# Antibody substitutions against a Vibrio YqcC-like domain

The target was a YqcC-like domain-containing protein from Vibrio.

Target sequence: MNTVQISTHIENLKRALQQQALWESTPPSSQALSSDQPFAYDTLEPHQWLQWVFIVRIEALILAGQPLPTGFELSPYFEEVWKDDESKAKVLAAVSAIDKAFSSC

Starting antibody Fv, numbered sequentially along its heavy (H:) and light (L:) chains: VH: QVQLQQSGPRLVRPSQTLSLTCAISGDGVSSKALRSSWIRQSPSRGLEWLGRTYYRSSWQNDYAVSVKSRITVNPDTSRNQFTLQLNSVTPEDTALYYCARSDIGNLFPLLQYWGQGTLVTVSS VL: QSALTQPASVSGSPGQSITISCTGTSSDVEGYDYVSWYQQHPDKAPKVLLYDNSERASGVSSRFSGSKSGNTASLTISGLQAEDQADYHCSSSDSNGYFVFGGGTKLTVL

Here is the predicted structure of the unmutated complex.
Amino acid sequence: MNTVQISTHIENLKRALQQQALWESTPPSSQALSSDQPFAYDTLEPHQWLQWVFIVRIEALILAGQPLPTGFELSPYFEEVWKDDESKAKVLAAVSAIDKAFSSC
Amino acid sequence: QVQLQQSGPRLVRPSQTLSLTCAISGDGVSSKALRSSWIRQSPSRGLEWLGRTYYRSSWQNDYAVSVKSRITVNPDTSRNQFTLQLNSVTPEDTALYYCARSDIGNLFPLLQYWGQGTLVTVSS
Amino acid sequence: QSALTQPASVSGSPGQSITISCTGTSSDVEGYDYVSWYQQHPDKAPKVLLYDNSERASGVSSRFSGSKSGNTASLTISGLQAEDQADYHCSSSDSNGYFVFGGGTKLTVL
């Protein structure tokens, strides 16, 4: 798995979130961020999980030179929660690209 | 919150098929966002992951090499269950069987929810 | 034939600290450098204790801590209590994303 390639996919996801008005300036509460539920579905909106949990975690691993996770998949969740929602199309495409990049490692 | 309840026969004869069911309740997330696994435990082998089913465009399976030729794990979304079938059992398959679930959004592998366990004896 | 090696047993007295090791012995463990720990009391299913090497599951006492250095992960229990007497299993994923378990460690509180 190439961290430079992964960093590029992460930047593309950030850009997609910004382009679709889903990038936030104020983080959720620490209690909301500490959910132990899948995708924090009980405390976070799907786009908040991407910005404040997924991106934060992956970038922290890259910065620390730590191994990146494998075996996760994002698309099954995001395709379901955003089905028929064209205002999420760019983010869904970026999520799909991330799944492909992590599966080829 | 999430509960896994196991059912199935506790005695199976050699060469027959071991079949177990795991019923899921308390789920606030689509079954497509979760991976459903079977694990067994014996004194000689400890905990042994057997396989899983999960959704990626369609329902998929991954099976441990040690049982791949004999195992089937299937979802039953209409009953919110998933099943284990292990064919051609021998006494070496005697174990305590667990179902377990993990999230596909967990960035690192984690079995978060476990069933109560079913002791299956394979004996004549 | 676990790819993760644990001591078969450890013991300690109440109030002491003990450490249980989990060492990778194959390339499968090197593909996934993150370890989870499960606690299992007699006749109970395993329960998540730690994940991501050092993160505590919800409701787990801060007496439980974890770390990883190289191919060895460690679970440390400080202030040992009688209720800590249980089996402890480490787990990780191989290069295919399949779960791998250590052989388990029986902790005896003296």
């Amino acid at each position: 798995m190439n961290t430079v390639q992964i960093s590029t996919h992460i930047e593309n996801l950030k850009r997609a979130l910004q382009q679709q008005a889903l990038w936030e300036s104020t983080p959720p509460s620490s209690q909301a961020l500490s959910s132990d539920q899948p995708f924090a579905y009980d405390t976070l909106e799907p786009h908040q999980w991407l910005q404040w949990v997924f991106i934060v975690r992956i970038e922290a691993l890259i910065l620390a030179g730590q191994p990146l996770p494998t075996g996760f998949e994002l698309s099954p969740y995001f395709e379901e929660v955003w089905k028929d929602d064209e205002s999420k199309a760019k983010v869904l495409a970026a999520v799909s690209a991330i799944d492909k990049a992590f599966s080829s490692c | 919150q999430v509960q896994l309840q196991q059912s199935g026969p506790r005695l199976v004869r050699p060469s027959q098929t071991l079949s177990l069911t795991c019923a899921i309740s308390g789920d606030g997330v689509s079954s497509k966002a979760l991976r459903s696994s079977w694990i067994r435990q014996s004194p000689s082998r400890g905990l042994e992951w057997l396989g899983r089913t999960y959704y990626r465009s369609s329902w998929q399976n991954d099976y441990a090499v040690s049982v791949k030729s004999r195992i089937t794990v299937n979802p039953d979304t209409s009953r919110n269950q998933f099943t284990l079938q292990l064919n051609s059992v021998t006494p070496e398959d005697t174990a305590l069987y667990y179902c377990a679930r993990s999230d596909i959004g967990n960035l690192f592998p984690l079995l978060q929810y476990w069933g109560q366990g079913t002791l299956v004896t394979v004996s004549s | 034939q676990s790819a993760l090696t644990q001591p078969a047993s450890v013991s300690g007295s109440p109030g002491q600290s003990i450490t249980i090791s989990c060492t990778g012995t194959s390339s499968d463990v090197e593909g996934y450098d993150y370890v989870s720990w499960y606690q299992q009391h007699p006749d109970k299913a395993p329960k998540v204790l730690l994940y991501d090497n050092s993160e505590r599951a919800s409701g787990v006492s801060s007496r439980f801590s974890g770390s990883k250095s190289g191919n060895t992960a460690s679970l440390t229990i400080s202030g040992l209590q009688a209720e800590d007497q249980a089996d402890y299993h480490c787990s990780s994923s191989d290069s295919n994303g399949y779960f791998v378990f250590g052989g388990g460690t029986k902790l005896t509180v003296l």

Every structure and outcome here was computed, and none was measured in a laboratory.

## CDR-H3, CDR-H1 and the light-chain loops

In trial 1, with H:aspartate 103 to arginine in place, the target was predicted to be engaged less well than by the starting design. H:Asp103, in CDR-H3, had rested against target Pro38, whereas the variant could not be placed with confidence. A longer side chain of opposite charge may have fitted poorly beside that target loop.

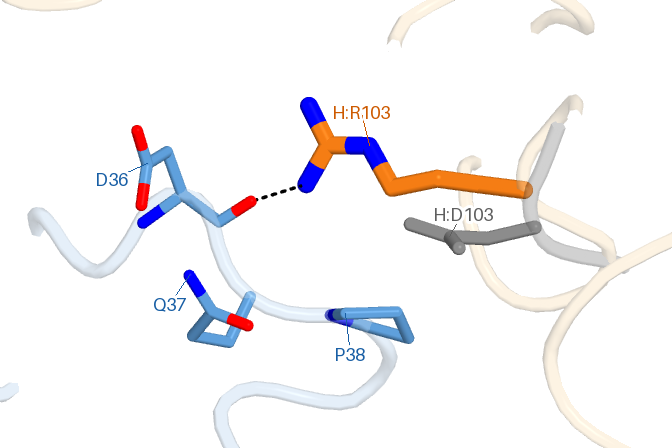
H:aspartate 103 to arginine near target Asp36, Gln37 and Pro38, with the old side chain gray, the new one orange and target residues blue. Here and below, any dashes link polar atoms that lie close in one sampled model; only those that persist from model to model count as bonds in the text.

Trial 2 changed L:tyrosine 32 to leucine, and computed affinity declined relative to the start. This CDR-L1 tyrosine had made no consistent target contact and the variant had no reliable pose, so the contacts did not explain the decline.

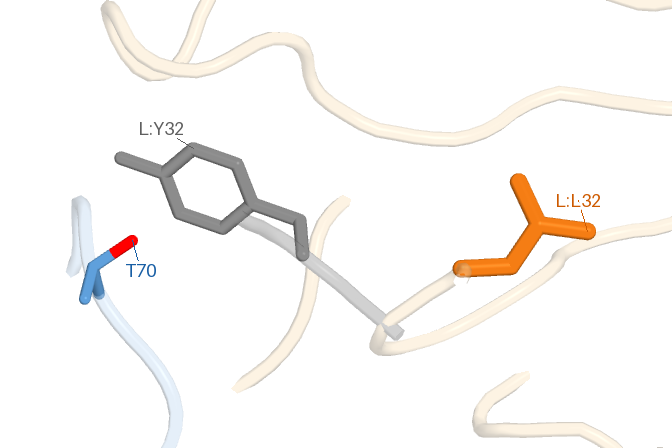
L:tyrosine 32 to leucine near target Thr70, with the variant laid onto the earlier design's pose.

Trial 3 paired H:glycine 28 to serine with L:serine 93 to leucine and strengthened predicted binding. In CDR-H1, H:Gly28 had made a backbone hydrogen bond to target Tyr41, while the serine had no lasting contact. In CDR-L3, L:Leu93 grazed target Thr70 and Gly71, where the serine had lacked a steady partner.

Elsewhere, H:Lys32 met target Pro76 and H:Ala33 exchanged target Tyr77 for Phe39. H:Gln1 lost its hydrogen bond to target Gln37, and H:Val29 left target Pro38. CDR-H1 may have settled differently, but neither substitution could be credited alone. Both were carried forward.

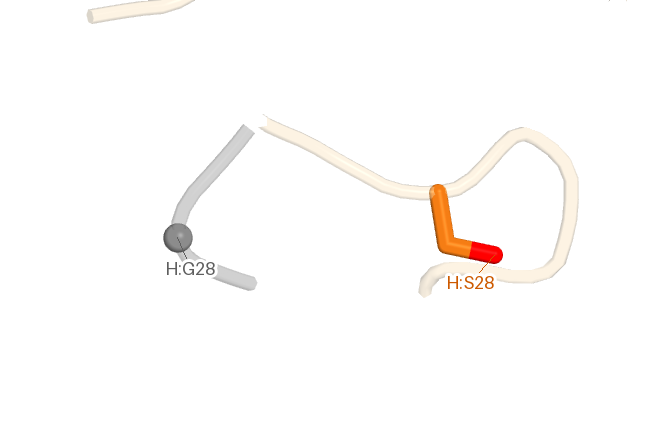
H:glycine 28 to serine, with the old binder laid onto the new pose and no target residue close enough to draw.

For trial 4, L:aspartate 33 to phenylalanine, predicted affinity was far lower than for the best design so far. L:Asp33, in CDR-L1, had lain against target Pro67, and the variant yielded no dependable pose. There may have been too little room there for a rigid aromatic ring.

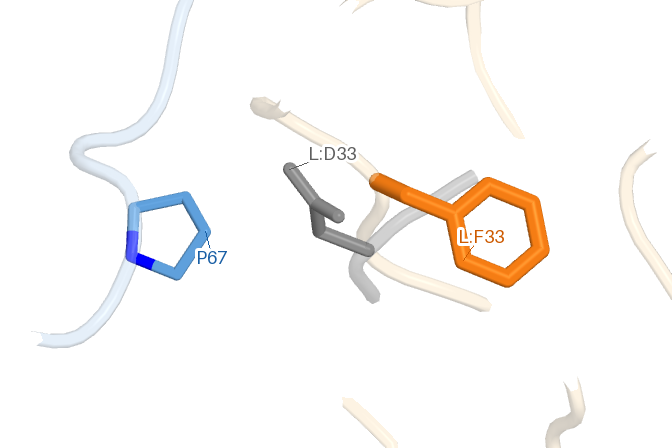
L:aspartate 33 to phenylalanine beside target Pro67.

Trial 5 combined H:isoleucine 104 to leucine with L:asparagine 96 to serine, which the model suggested had little effect on binding. H:Ile104, in CDR-H3, had touched target Phe39 and shared a backbone hydrogen bond with target Glu73. Leucine kept Phe39 and added Pro76 but lacked that bond, possibly an even trade. Neither residue at L:96, in CDR-L3, made steady target contact. The pair was not kept.

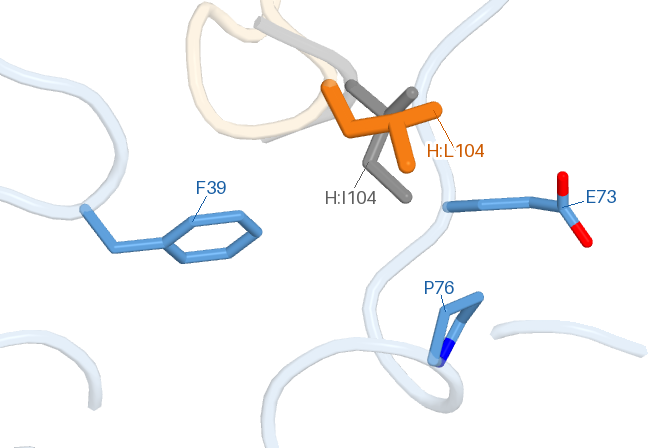
H:isoleucine 104 to leucine among target Phe39, Glu73 and Pro76.

With L:aspartate 33 to tyrosine in trial 6, modelled engagement was far worse than for the best design so far. As with phenylalanine, the aspartate's contact with target Pro67 gave way to an uncertain pose. Adding a hydroxyl did not rescue the ring, which suggested a problem of size or shape.

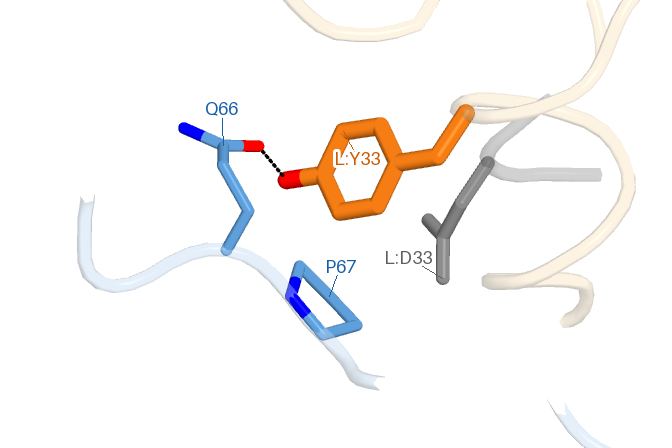
L:aspartate 33 to tyrosine beside target Gln66 and Pro67.

## CDR-H1 and the surface around target Pro38

In trial 7, H:alanine 33 to isoleucine improved computed affinity over the best design so far. Alanine had contacted target Pro38 and Phe39, and isoleucine kept both while reaching Tyr77, although H:Lys32 lost target Pro76. The larger, branched hydrocarbon probably covered these target rings more fully than a methyl group could. The substitution was carried forward.

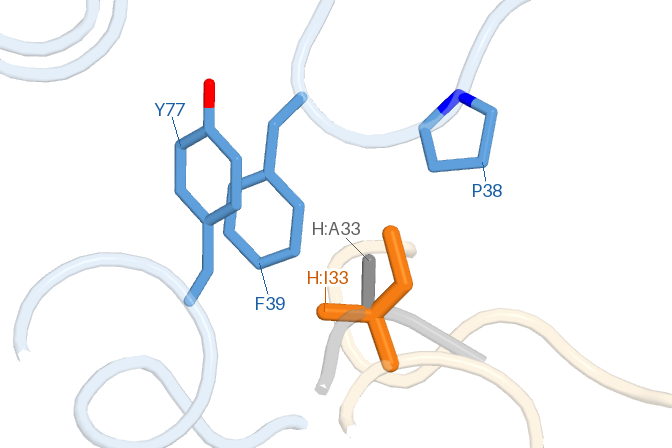
H:alanine 33 to isoleucine against target Pro38, Phe39 and Tyr77.

Trial 8, H:isoleucine 33 to tryptophan, left predicted binding about where it was. Tryptophan retained target Pro38, Phe39 and Tyr77 and extended to Glu80. Isoleucine may already have covered the useful nonpolar surface, leaving little to gain from touching a charged neighbor. H:Ile33 stayed.

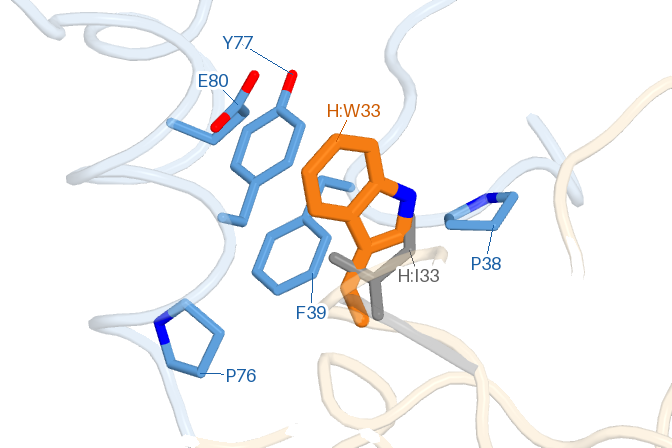
H:isoleucine 33 to tryptophan with target Pro38, Phe39, Pro76, Tyr77 and Glu80.

For trial 9, H:serine 36 to tryptophan, expected affinity was far higher than for the best design so far. Neither residue made a steady target contact, but others shifted. H:Ile33 gained target Pro76, H:Ile104 exchanged target Phe39 for Phe72, and H:Gly105 formed a backbone-to-backbone hydrogen bond with target Phe39.

The benefit therefore appeared indirect. Tryptophan may have filled space within the antibody and supported CDR-H1 and CDR-H3 in a more complementary shape. It was carried forward.

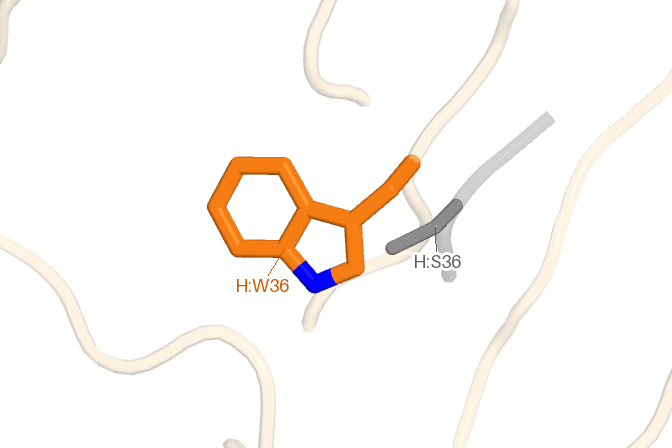
H:serine 36 to tryptophan, with no target residue near enough to draw.

In trial 10, H:leucine 34 to glycine likely diminished binding, according to the model. Leucine had only brushed target Pro38, and glycine made no persistent contact. H:Ile33 lost target Tyr41 and Pro76, H:Ile104 returned from target Phe72 to Phe39, and H:Arg35 gained a hydrogen bond to the backbone of target Gly71. Glycine's flexibility may have loosened the loop that presented H:Ile33, and leucine was retained.

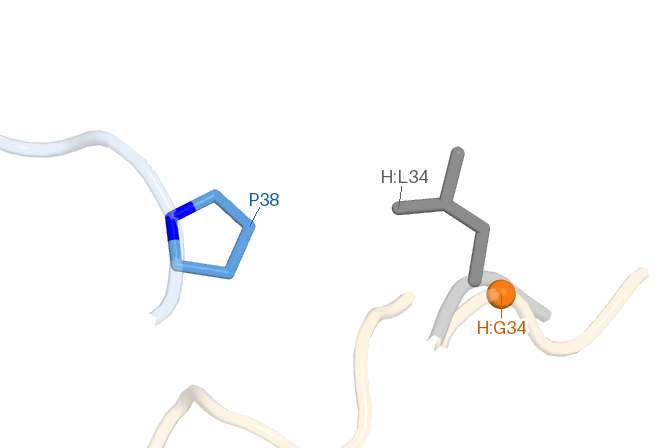
H:leucine 34 to glycine near target Pro38.

## CDR-H3 and CDR-H2 around target Glu73

With H:isoleucine 104 to leucine alone in trial 11, the target was predicted to be held less well than by the best design so far. Leucine preserved the contacts with target Glu73 and Pro76, including the backbone bond to Glu73, but touched Phe39 instead of Phe72. H:Gly105 lost its bond to target Phe39, H:Ile33 lost target Tyr41, and H:Leu107 lost target Trp49.

The same substitution had been tolerated in trial 5, alongside a light-chain change and before H:Ile33 and H:Trp36 were present. Isoleucine's branching close to the backbone may have mattered more in the newer arrangement.

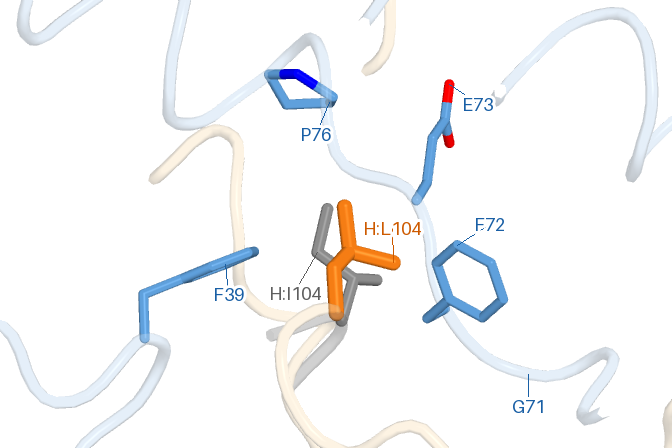
H:isoleucine 104 to leucine with target Phe39, Gly71, Phe72, Glu73 and Pro76.

Trial 12 joined H:arginine 56 to histidine with H:aspartate 103 to phenylalanine, and computed affinity fell far below that of the best design so far. H:Arg56, in CDR-H2, had lain against target Glu73 and Pro76 and formed a salt bridge with Glu73. The shorter, mostly neutral histidine touched and hydrogen-bonded to Glu73 but lost the bridge and Pro76. H:Phe103 contacted target Pro38, as aspartate had.

H:Ile33, H:Gly105 and H:Leu107 suffered the same losses as in trial 11. New hydrogen bonds from H:Arg35 and L:Tyr51 to the target backbone, at Gly71 and Ser34 respectively, apparently did not compensate. The missing charge pair was a plausible cause, but the two substitutions were not separated.

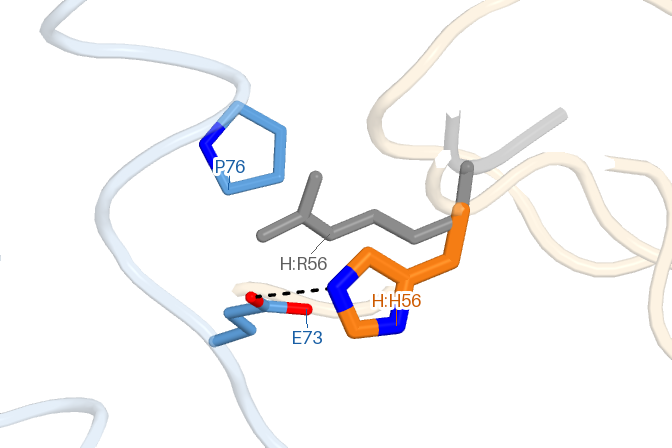
H:arginine 56 to histidine beside target Glu73 and Pro76.

Trial 13, H:isoleucine 104 to tryptophan, greatly weakened predicted binding. Tryptophan kept target Phe72 and reached Gly71, but gave up Pro76 and Glu73, including the backbone bond. H:Gly105 also lost its bond to target Phe39, H:Ile33 lost target Pro76, and H:Phe108 lost target Arg57. The bulky indole probably kept the CDR-H3 backbone from pairing with the target's.

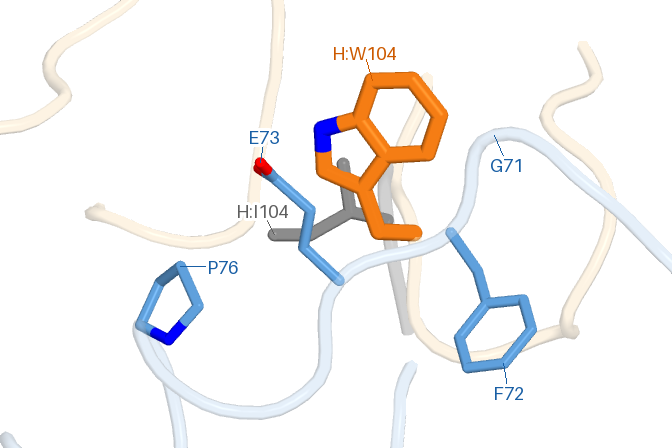
H:isoleucine 104 to tryptophan with target Gly71, Phe72, Glu73 and Pro76.

For trial 14, H:isoleucine 104 to proline with L:aspartate 33 to asparagine, modelled affinity was far lower than for the best design so far. Proline retained target Phe72 and Glu73, and even the backbone bond, but lost Pro76. L:Asn33 still touched target Pro67, while H:Ile33 came away from target Pro38, Phe39 and Tyr41. Proline's constrained ring may have altered how the heavy-chain loops sat, although a contribution from asparagine could not be excluded.

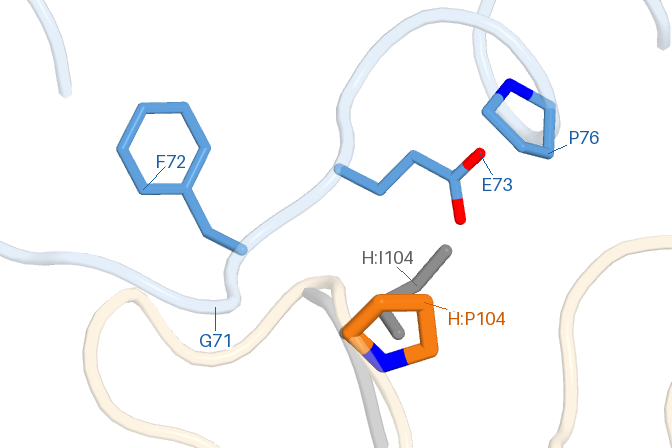
H:isoleucine 104 to proline with target Gly71, Phe72, Glu73 and Pro76.

## The target loops at Asp36 and Pro67

In trial 15, the model indicated that H:glutamine 112 to histidine probably left binding unchanged. Both residues at this CDR-H3 position hydrogen-bonded to target Asp36, so either polar side chain seemed able to serve. Glutamine stayed.

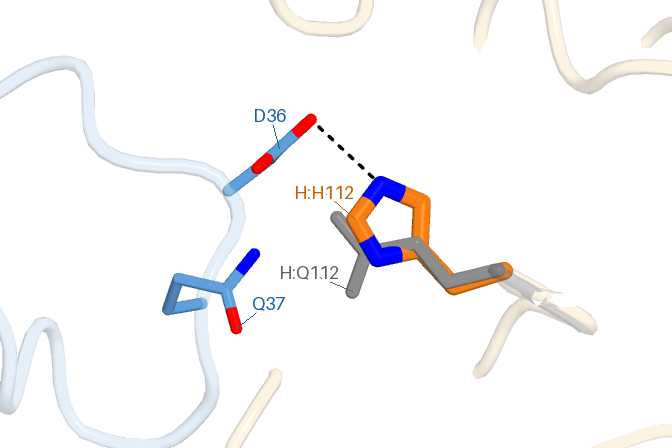
H:glutamine 112 to histidine beside target Asp36 and Gln37.

With L:aspartate 33 to leucine in trial 16, predicted engagement was about as good as for the best design so far. Leucine did not maintain the contact with target Pro67, and H:Phe108 lost target Arg57. Neither the aspartate's charge nor its contact therefore seemed essential, which pointed to aromatic bulk as the difficulty in trials 4 and 6. The substitution was not kept.

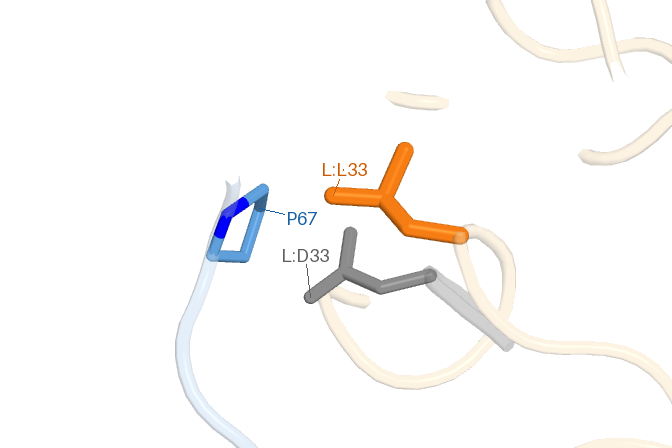
L:aspartate 33 to leucine near target Pro67.

## The interface as a whole

The best design overall came from trial 9. It carried H:glycine 28 to serine, H:alanine 33 to isoleucine, H:serine 36 to tryptophan and L:serine 93 to leucine. Its predicted binding was far better than the start's, and its interface was modelled with confidence.

Final sequence: VH: QVQLQQSGPRLVRPSQTLSLTCAISGDSVSSKILRWSWIRQSPSRGLEWLGRTYYRSSWQNDYAVSVKSRITVNPDTSRNQFTLQLNSVTPEDTALYYCARSDIGNLFPLLQYWGQGTLVTVSS VL: QSALTQPASVSGSPGQSITISCTGTSSDVEGYDYVSWYQQHPDKAPKVLLYDNSERASGVSSRFSGSKSGNTASLTISGLQAEDQADYHCSSLDSNGYFVFGGGTKLTVL

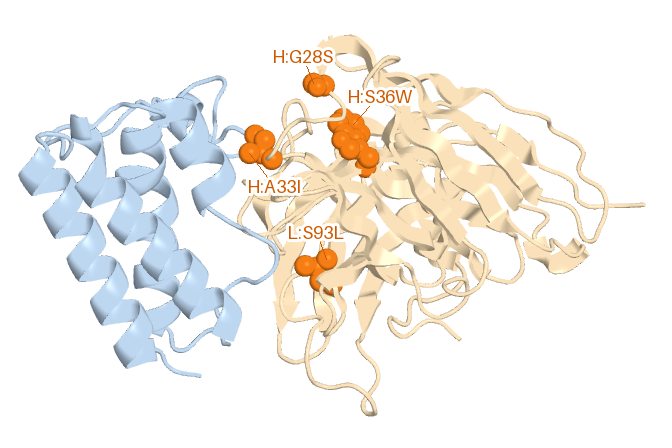
The final complex, with the target pale blue, the binder pale orange and the side chains that differ from the start as orange spheres.

The predictions favored a CDR-H3 that combined nonpolar packing with backbone hydrogen bonds. H:Ile104 lay against target Phe72 and Pro76 and bonded to Glu73, while H:Gly105 bonded to target Phe39. H:Leu107 and H:Phe108, never varied, together covered target Trp49, Phe54, Arg57, Pro69 and Phe72. In CDR-H1, the preference was for a hydrophobic residue larger than alanine at H:33, facing target Pro38, Phe39 and Tyr77, with H:Leu34 and H:Trp36 as likely structural supports.

The favored design also held salt bridges from H:Arg56 to target Glu73, H:Lys32 to target Glu80 and L:Asp52 to target Arg57, though none was tested in isolation. Glutamine or histidine suited H:112, and aspartate or leucine suited L:33.

The predictions argued most strongly against aromatic rings at L:33 and tryptophan at H:104. They also disfavored arginine at H:103, glycine at H:34, leucine at L:32 and, in the final design, leucine at H:104. Histidine at H:56 with phenylalanine at H:103, and proline at H:104 with asparagine at L:33, were strongly disfavored but tested only as pairs.